The target is a NUMOD4 domain-containing protein from Yersiniaceae.

Target sequence: MDDLSKMYDVVGYEGLYKISRGGTVISCERIDHGGGHRKEKILKPVIAASGYPVLRLTKNGKNKQHTLHRMLAEVFLPNPENKPQVNHIDGNKQNHELHNLEWCTSSENNLHAVRTGLKQRRFGEKARNIKWSIIATNIKTGKMYTINGLRDMTEMGFHNTCVYACIHGQRKQHKGFTFSKKLIKGE

Starting minibinder sequence: SFYERLKKMTLEEVLNLSPSDQLRAFFLFVAEGGPMEDDDIEFISNLTDEEKLEIFHMILEDYYNQ

All structures and binding effects described here are predicted by computation, and none has been measured.

## Trial 1: G34->D

The G34->D swap is predicted to destabilize the complex. G34 sits in the binder loop after helix 3, just grazing target residues T154, F158 and H159, and with aspartate there the binder has no reliable placement. Glycine takes up little room and allows backbone angles that other residues resist, so either crowding or a strained turn could be responsible. The starting design remains the baseline.

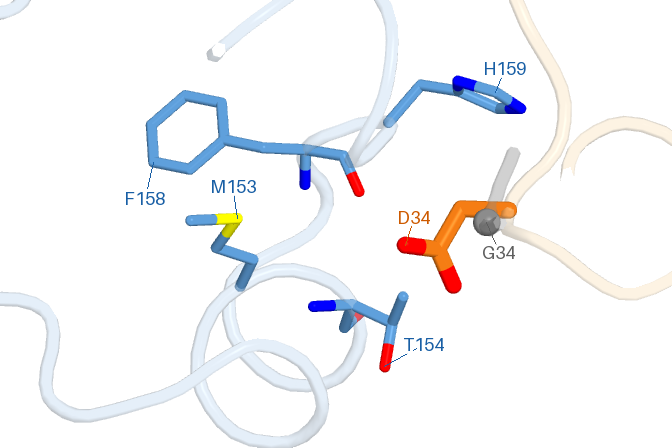
G34->D overlaid on the baseline pose near target M153, T154, F158 and H159, with the old side chain in gray, the new one in orange and target residues in blue. Throughout, dashed lines are the polar contacts of just the one model drawn; the text goes by what most predictions agree on, which may be fewer bonds.

## Trial 2: L6->V + F43->Y

With L6->V + F43->Y, predicted binding is essentially unchanged. Position 6, in binder helix 1, has no consistent target contact as either residue. F43, in helix 4, lies against target A165, Q170 and R171, while tyrosine keeps A165 and R171 but loses Q170. The added hydroxyl finds no evident partner, and neither swap is kept.

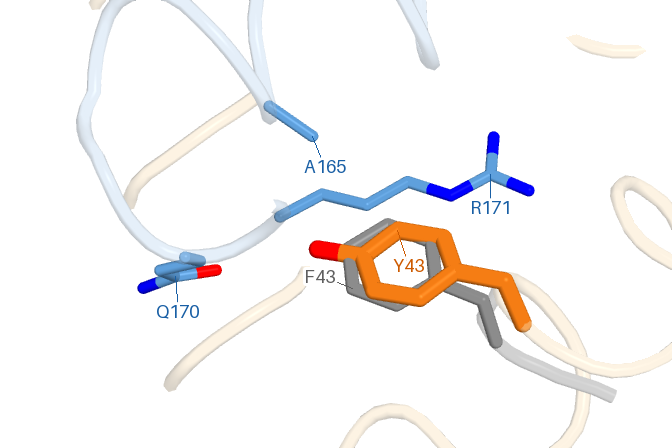
F43->Y beside target A165, Q170 and R171.

## Trial 3: D40->E

The D40->E variant is predicted to bind more weakly. D40, in binder helix 4, rests on target C162, forms a salt bridge with R171 and hydrogen-bonds to H174. Glutamate preserves the charge, yet the resulting pose is uncertain. Its extra methylene may carry the carboxylate past its partners, which suggests that reach matters here as well as charge. D40 stays.

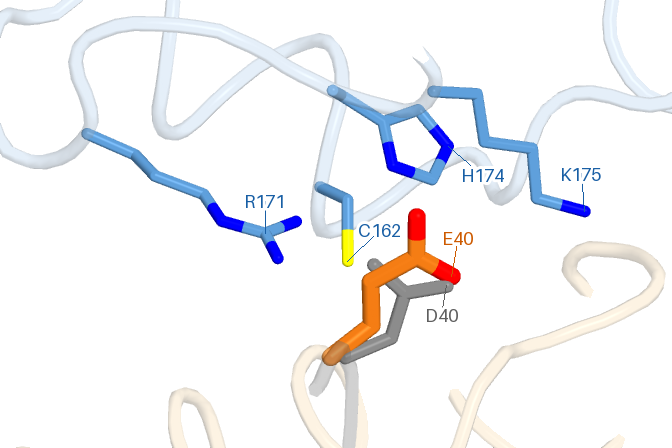
D40->E overlaid on the baseline pose among target C162, R171, H174 and K175.

## Trial 4: F29->Y + D62->N

The pair F29->Y + D62->N underperforms in silico and is dropped. F29, in binder helix 3, only brushes target N160. D62, in helix 5, does much more: it packs against target W132 and Y164, hydrogen-bonds to Y164 and pairs with the positive charge of K181. The variant has no dependable pose to inspect. Asparagine cannot form that salt bridge, making D62->N the likelier cause, but this trial does not separate the swaps.

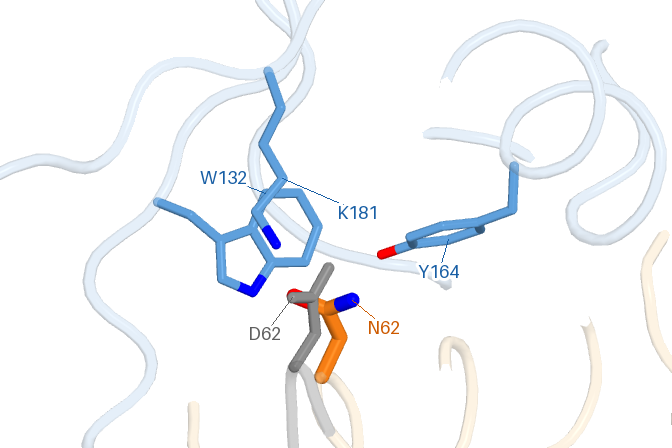
D62->N overlaid on the baseline pose with target W132, Y164 and K181.

## Trial 5: P19->I + E51->Q

Together, P19->I + E51->Q are predicted to stabilize the complex. In binder helix 5, E51 hardly reaches target Q170, whereas Q51 packs against it. Binder Y63 also gains contact with target G124. Position 19, in helix 3, has no stable target contact before or after.

A neutral amide may sit more comfortably against Q170, and replacing proline may alter how helix 3 settles. Neither swap is tested alone, so the credit belongs to the pair, and both enter the baseline.

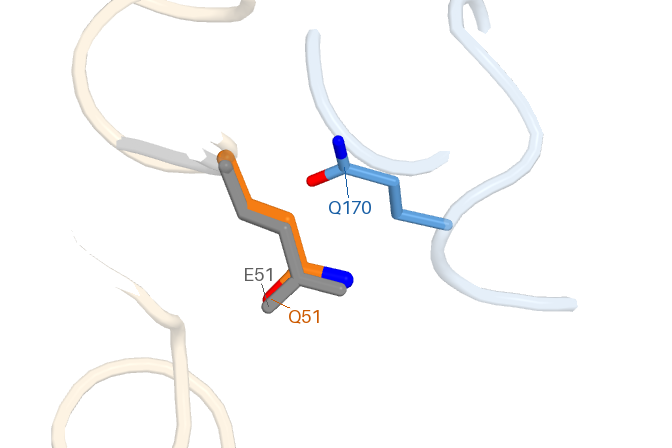
E51->Q next to target Q170, with the old binder overlaid on the new pose.

## Trial 6: Y3->R

Predicted binding stays about level after Y3->R. Y3, in binder helix 1, lies against target N110. Arginine gives up that contact and the pose shifts, with no clear net effect, so the contact appears dispensable. The baseline keeps Y3.

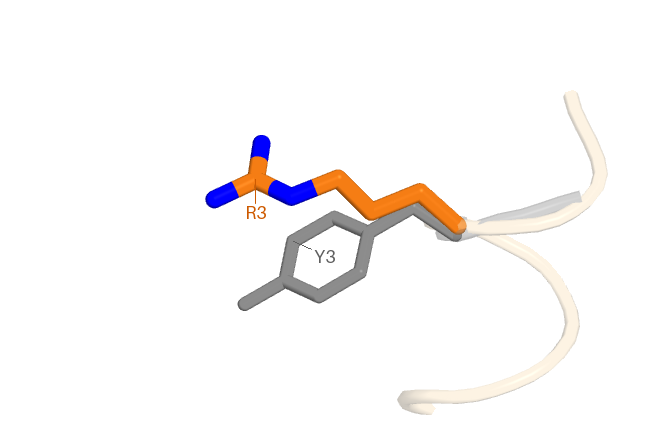
Y3->R, with no target residue close enough to be drawn.

## Trial 7: H57->Y

With H57->Y, the binder is predicted to bind more tightly. H57, in helix 5, has no lasting contact with the target, but tyrosine packs against L111, V114, R115 and L118 along a target helix. A larger aromatic ring suits this surface of aliphatic side chains, which includes the hydrocarbon stem of the arginine.

The pose also shifts. Binder L15 reaches target L118 and K119, and binder E50 hydrogen-bonds to target S107, while binder Y63 leaves G124. The benefit probably comes from both the ring and this reseating. Y57 joins the baseline.

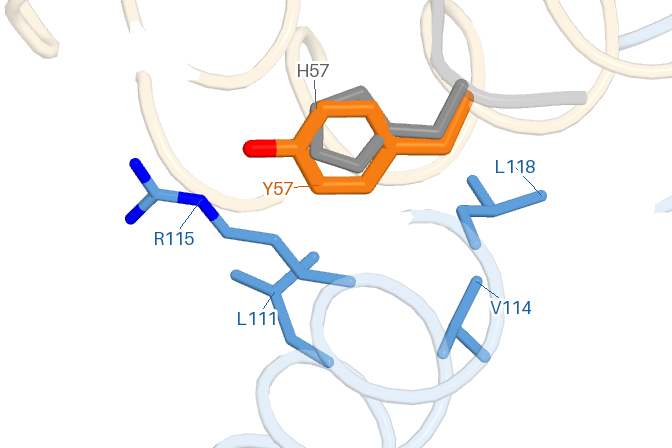
H57->Y with target L111, V114, R115 and L118, the old binder overlaid on the new pose.

## Trial 8: G34->N + D40->L

Predicted binding is sharply reduced by G34->N + D40->L, and both are discarded. No convincing pose remains. Asparagine adds bulk where the binder loop skims target T154, F158 and H159, and leucine can replace neither the salt bridge from D40 to target R171 nor its hydrogen bond to H174. Each position has already resisted a different single swap, so both may contribute, in unknown proportion.

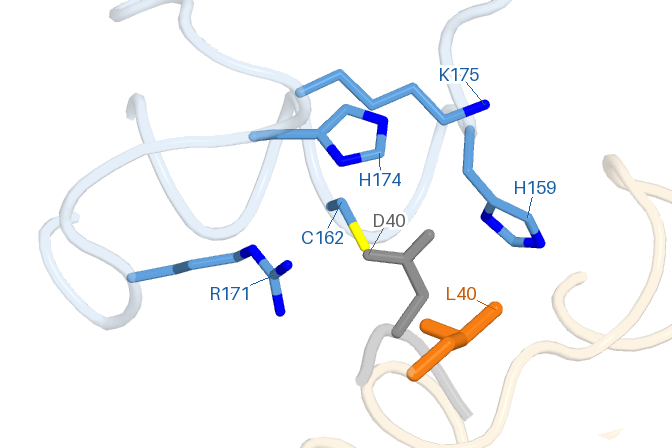
D40->L among target H159, C162, R171, H174 and K175.

## Trial 9: D39->N

D39->N makes little difference to predicted binding. D39, in binder helix 4, engages target R171 through both a backbone hydrogen bond and a salt bridge. Asparagine keeps only the hydrogen bond, while binder E37 gains contact with target K175. The charge at 39 seems expendable, perhaps because neighboring D40 still pairs with R171. The baseline is unchanged.

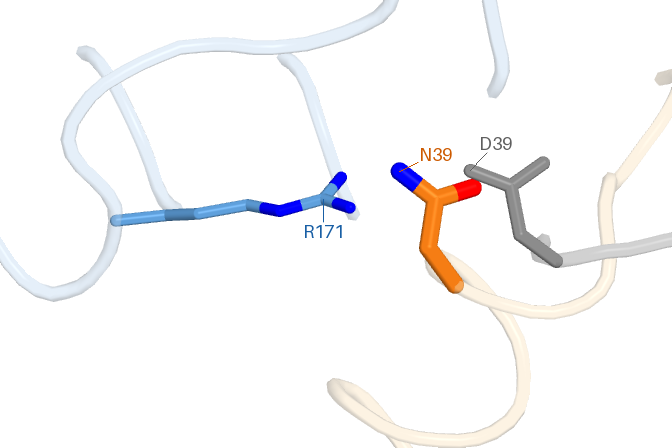
D39->N beside target R171.

## Trial 10: E54->H

The E54->H variant performs much like the baseline in silico and is not adopted. E54, in binder helix 5, hydrogen-bonds to target S107 and Q170 and packs against L111 and H168. Histidine retains the packing without the hydrogen bonds, and binder Q66 loses contact with target L150. Those bonds may be worth little overall, since water can also satisfy exposed polar groups.

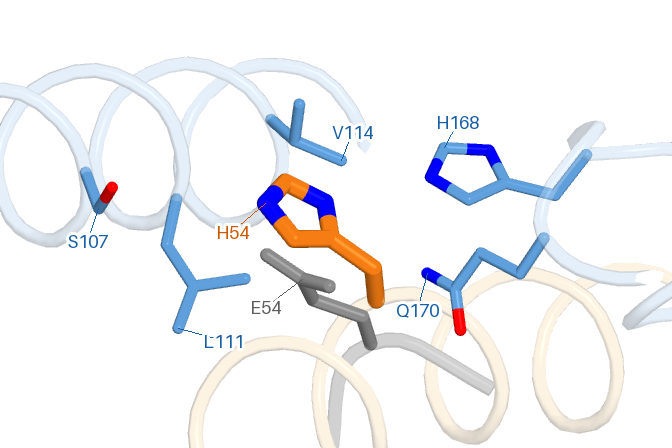
E54->H with target S107, L111, V114, H168 and Q170.

## Trial 11: E50->F

E50->F is predicted to leave the complex about as stable as before. E50, in binder helix 5, touches target S107 and hydrogen-bonds to it. Phenylalanine loses both interactions and only skims target L111. An aromatic ring near a hydrophobic patch apparently gains little unless it can lie against it. E50 is retained.

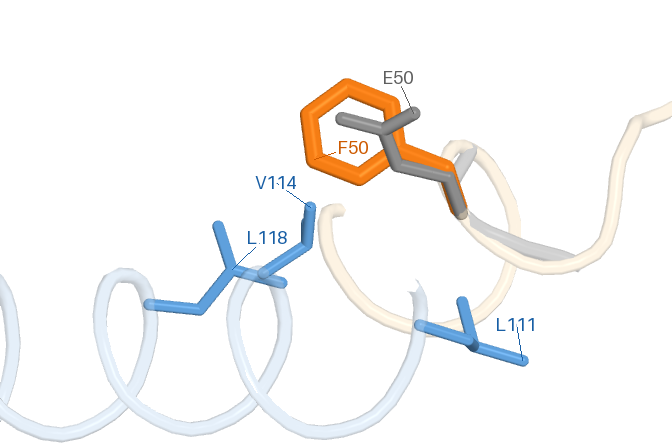
E50->F near target L111, V114 and L118, with the old binder overlaid on the new pose.

## Trial 12: F43->L

The F43->L variant outperforms the baseline in silico. Leucine, in binder helix 4, keeps the phenylalanine's contacts with target Q170 and R171 but gives up A165, and the pose shifts. Binder L11 and L15 now pack against target F123, and L15 makes a backbone hydrogen bond to K119. In exchange, L15 leaves target L118, binder P35 leaves G157, and binder D40 loses its hydrogen bond to H174.

The gains lie away from the swap. A smaller hydrophobic side chain plausibly lets the binder settle toward F123, which the similarly bulky phenylalanine and tyrosine may both prevent. L43 is carried forward.

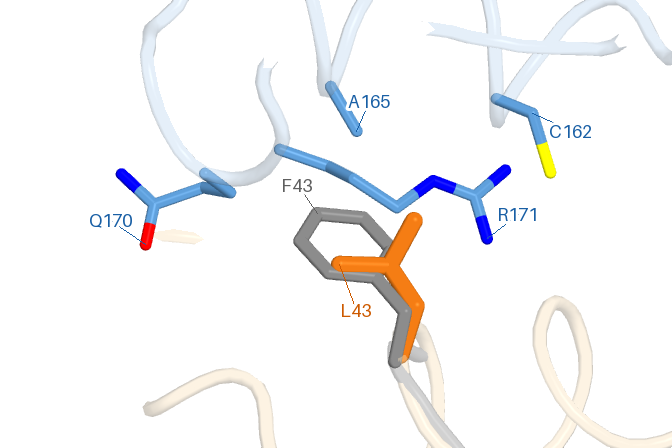
F43->L with target C162, A165, Q170 and R171, the old binder overlaid on the new pose.

## Trial 13: F29->Y + Q66->E

For F29->Y + Q66->E, predicted binding is roughly unchanged, and neither is kept. Position 29, in binder helix 3, grazes target T161 with either ring. At the binder's C-terminus, Q66 has no regular contact, while E66 touches target G149 and hydrogen-bonds to the backbone of L150. The cost of ordering a mobile end may offset these contacts. That Y29 is tolerated here adds to the suspicion of D62->N in trial 4, though the baseline and partner swap differ.

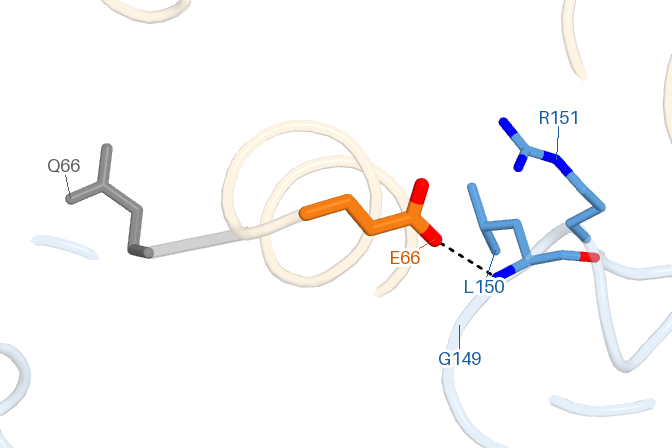
Q66->E near target G149, L150 and R151, with the old binder overlaid on the new pose.

## Trial 14: D49->H

D49->H is close to neutral in silico. Both side chains rest against target L111 from binder helix 5, and binder E61 picks up a contact with target R122 in the variant. With no salt bridge to lose, position 49 seems to have little need for its charge. D49 remains in the baseline.

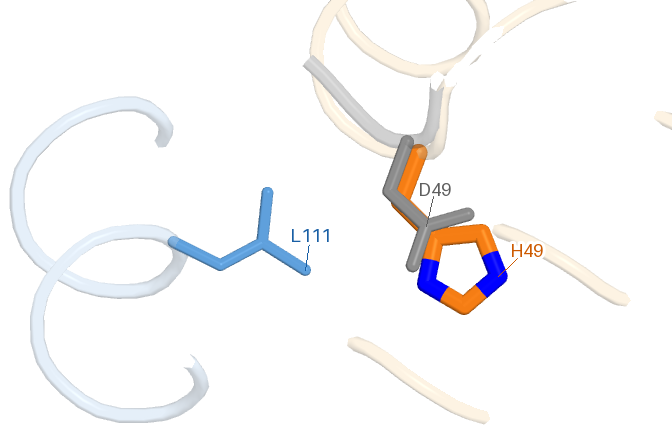
D49->H beside target L111.

## Trial 15: L60->N

L60->N is predicted to destabilize the complex severely. L60, in binder helix 5, packs against target F123, and asparagine does not hold that contact. Binder Y57 also loses F123, E54 loses target L118, and L15 loses its backbone hydrogen bond to K119.

New contacts appear from binder L11 to target R122, from N16 to K119 and from D40 to H174, but they do not compensate. The polar amide probably disrupts the hydrophobic cluster around F123 and may also loosen the binder's own packing. L60 stays.

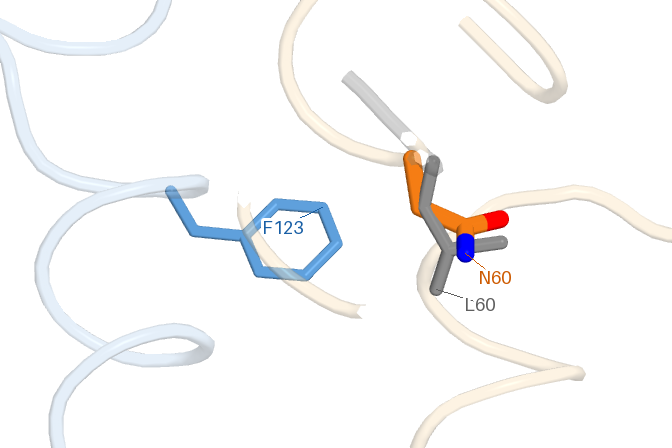
L60->N next to target F123.

## Trial 16: L17->H

The L17->H variant is predicted to bind far more weakly and is set aside. L17, in the binder loop between helices 2 and 3, makes a backbone hydrogen bond to target R115, and with histidine the pose becomes unreliable. The contacts alone do not explain this, since histidine has the same backbone. The leucine side chain may hold the loop in place within the binder.

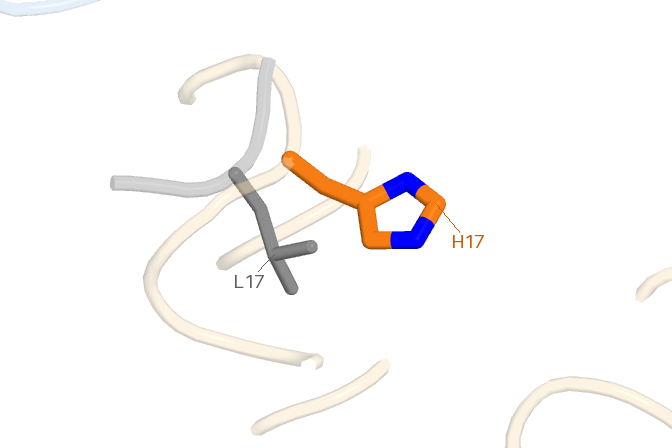
L17->H overlaid on the baseline pose, with no target residue close enough to be drawn.

## The resulting design

The best design is the baseline from trial 12, carrying P19->I + F43->L + E51->Q + H57->Y. It is predicted to bind far more tightly than the starting design, with a confidently modelled interface.

Its sequence is: SFYERLKKMTLEEVLNLSISDQLRAFFLFVAEGGPMEDDDIELISNLTDEQKLEIFYMILEDYYNQ

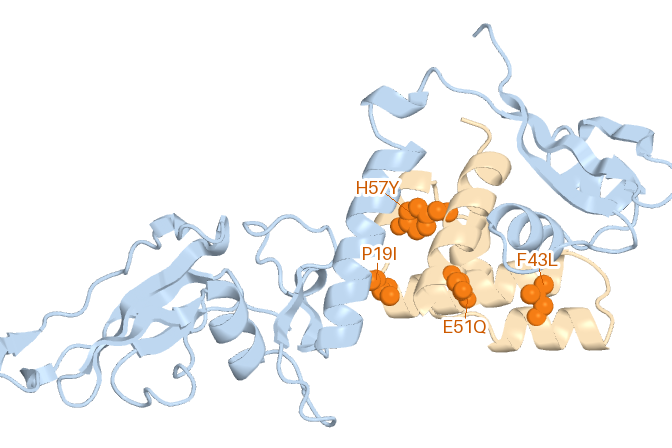
The final complex, with the target in pale blue, the binder in pale orange and side chains that differ from the start as orange spheres.

## What the target wants

The predictions favor hydrophobic coverage of the target's helical surface from L111 to F123. In the final complex, binder Y57 lies across R115, L118, K119 and F123, and leucines 11, 15 and 60 gather on F123. I19, which had no contact when introduced, now rests on target L111, H112 and R115.

On the target surface from H159 to R171, the predictions favor a close fit: glycine at binder position 34, a short acid at 40 facing R171, and leucine over an aromatic ring at 43. Binder Q51 hydrogen-bonds to target Q170. Binder F26, V30 and I44 cover target T161, while M58, I59 and D62 meet Y164, though only D62 among these was varied, and never alone.

The modelled results argue against adding a side chain at binder position 34, lengthening or neutralizing D40, putting polar residues at 17 or 60 and, less certainly, removing the charge at 62. Positions 3, 6, 29, 39, 49, 50, 54 and 66 tolerate the swaps tried, some only in pairs, without a predicted gain. Because the pose can shift, each new swap is best judged across the whole interface.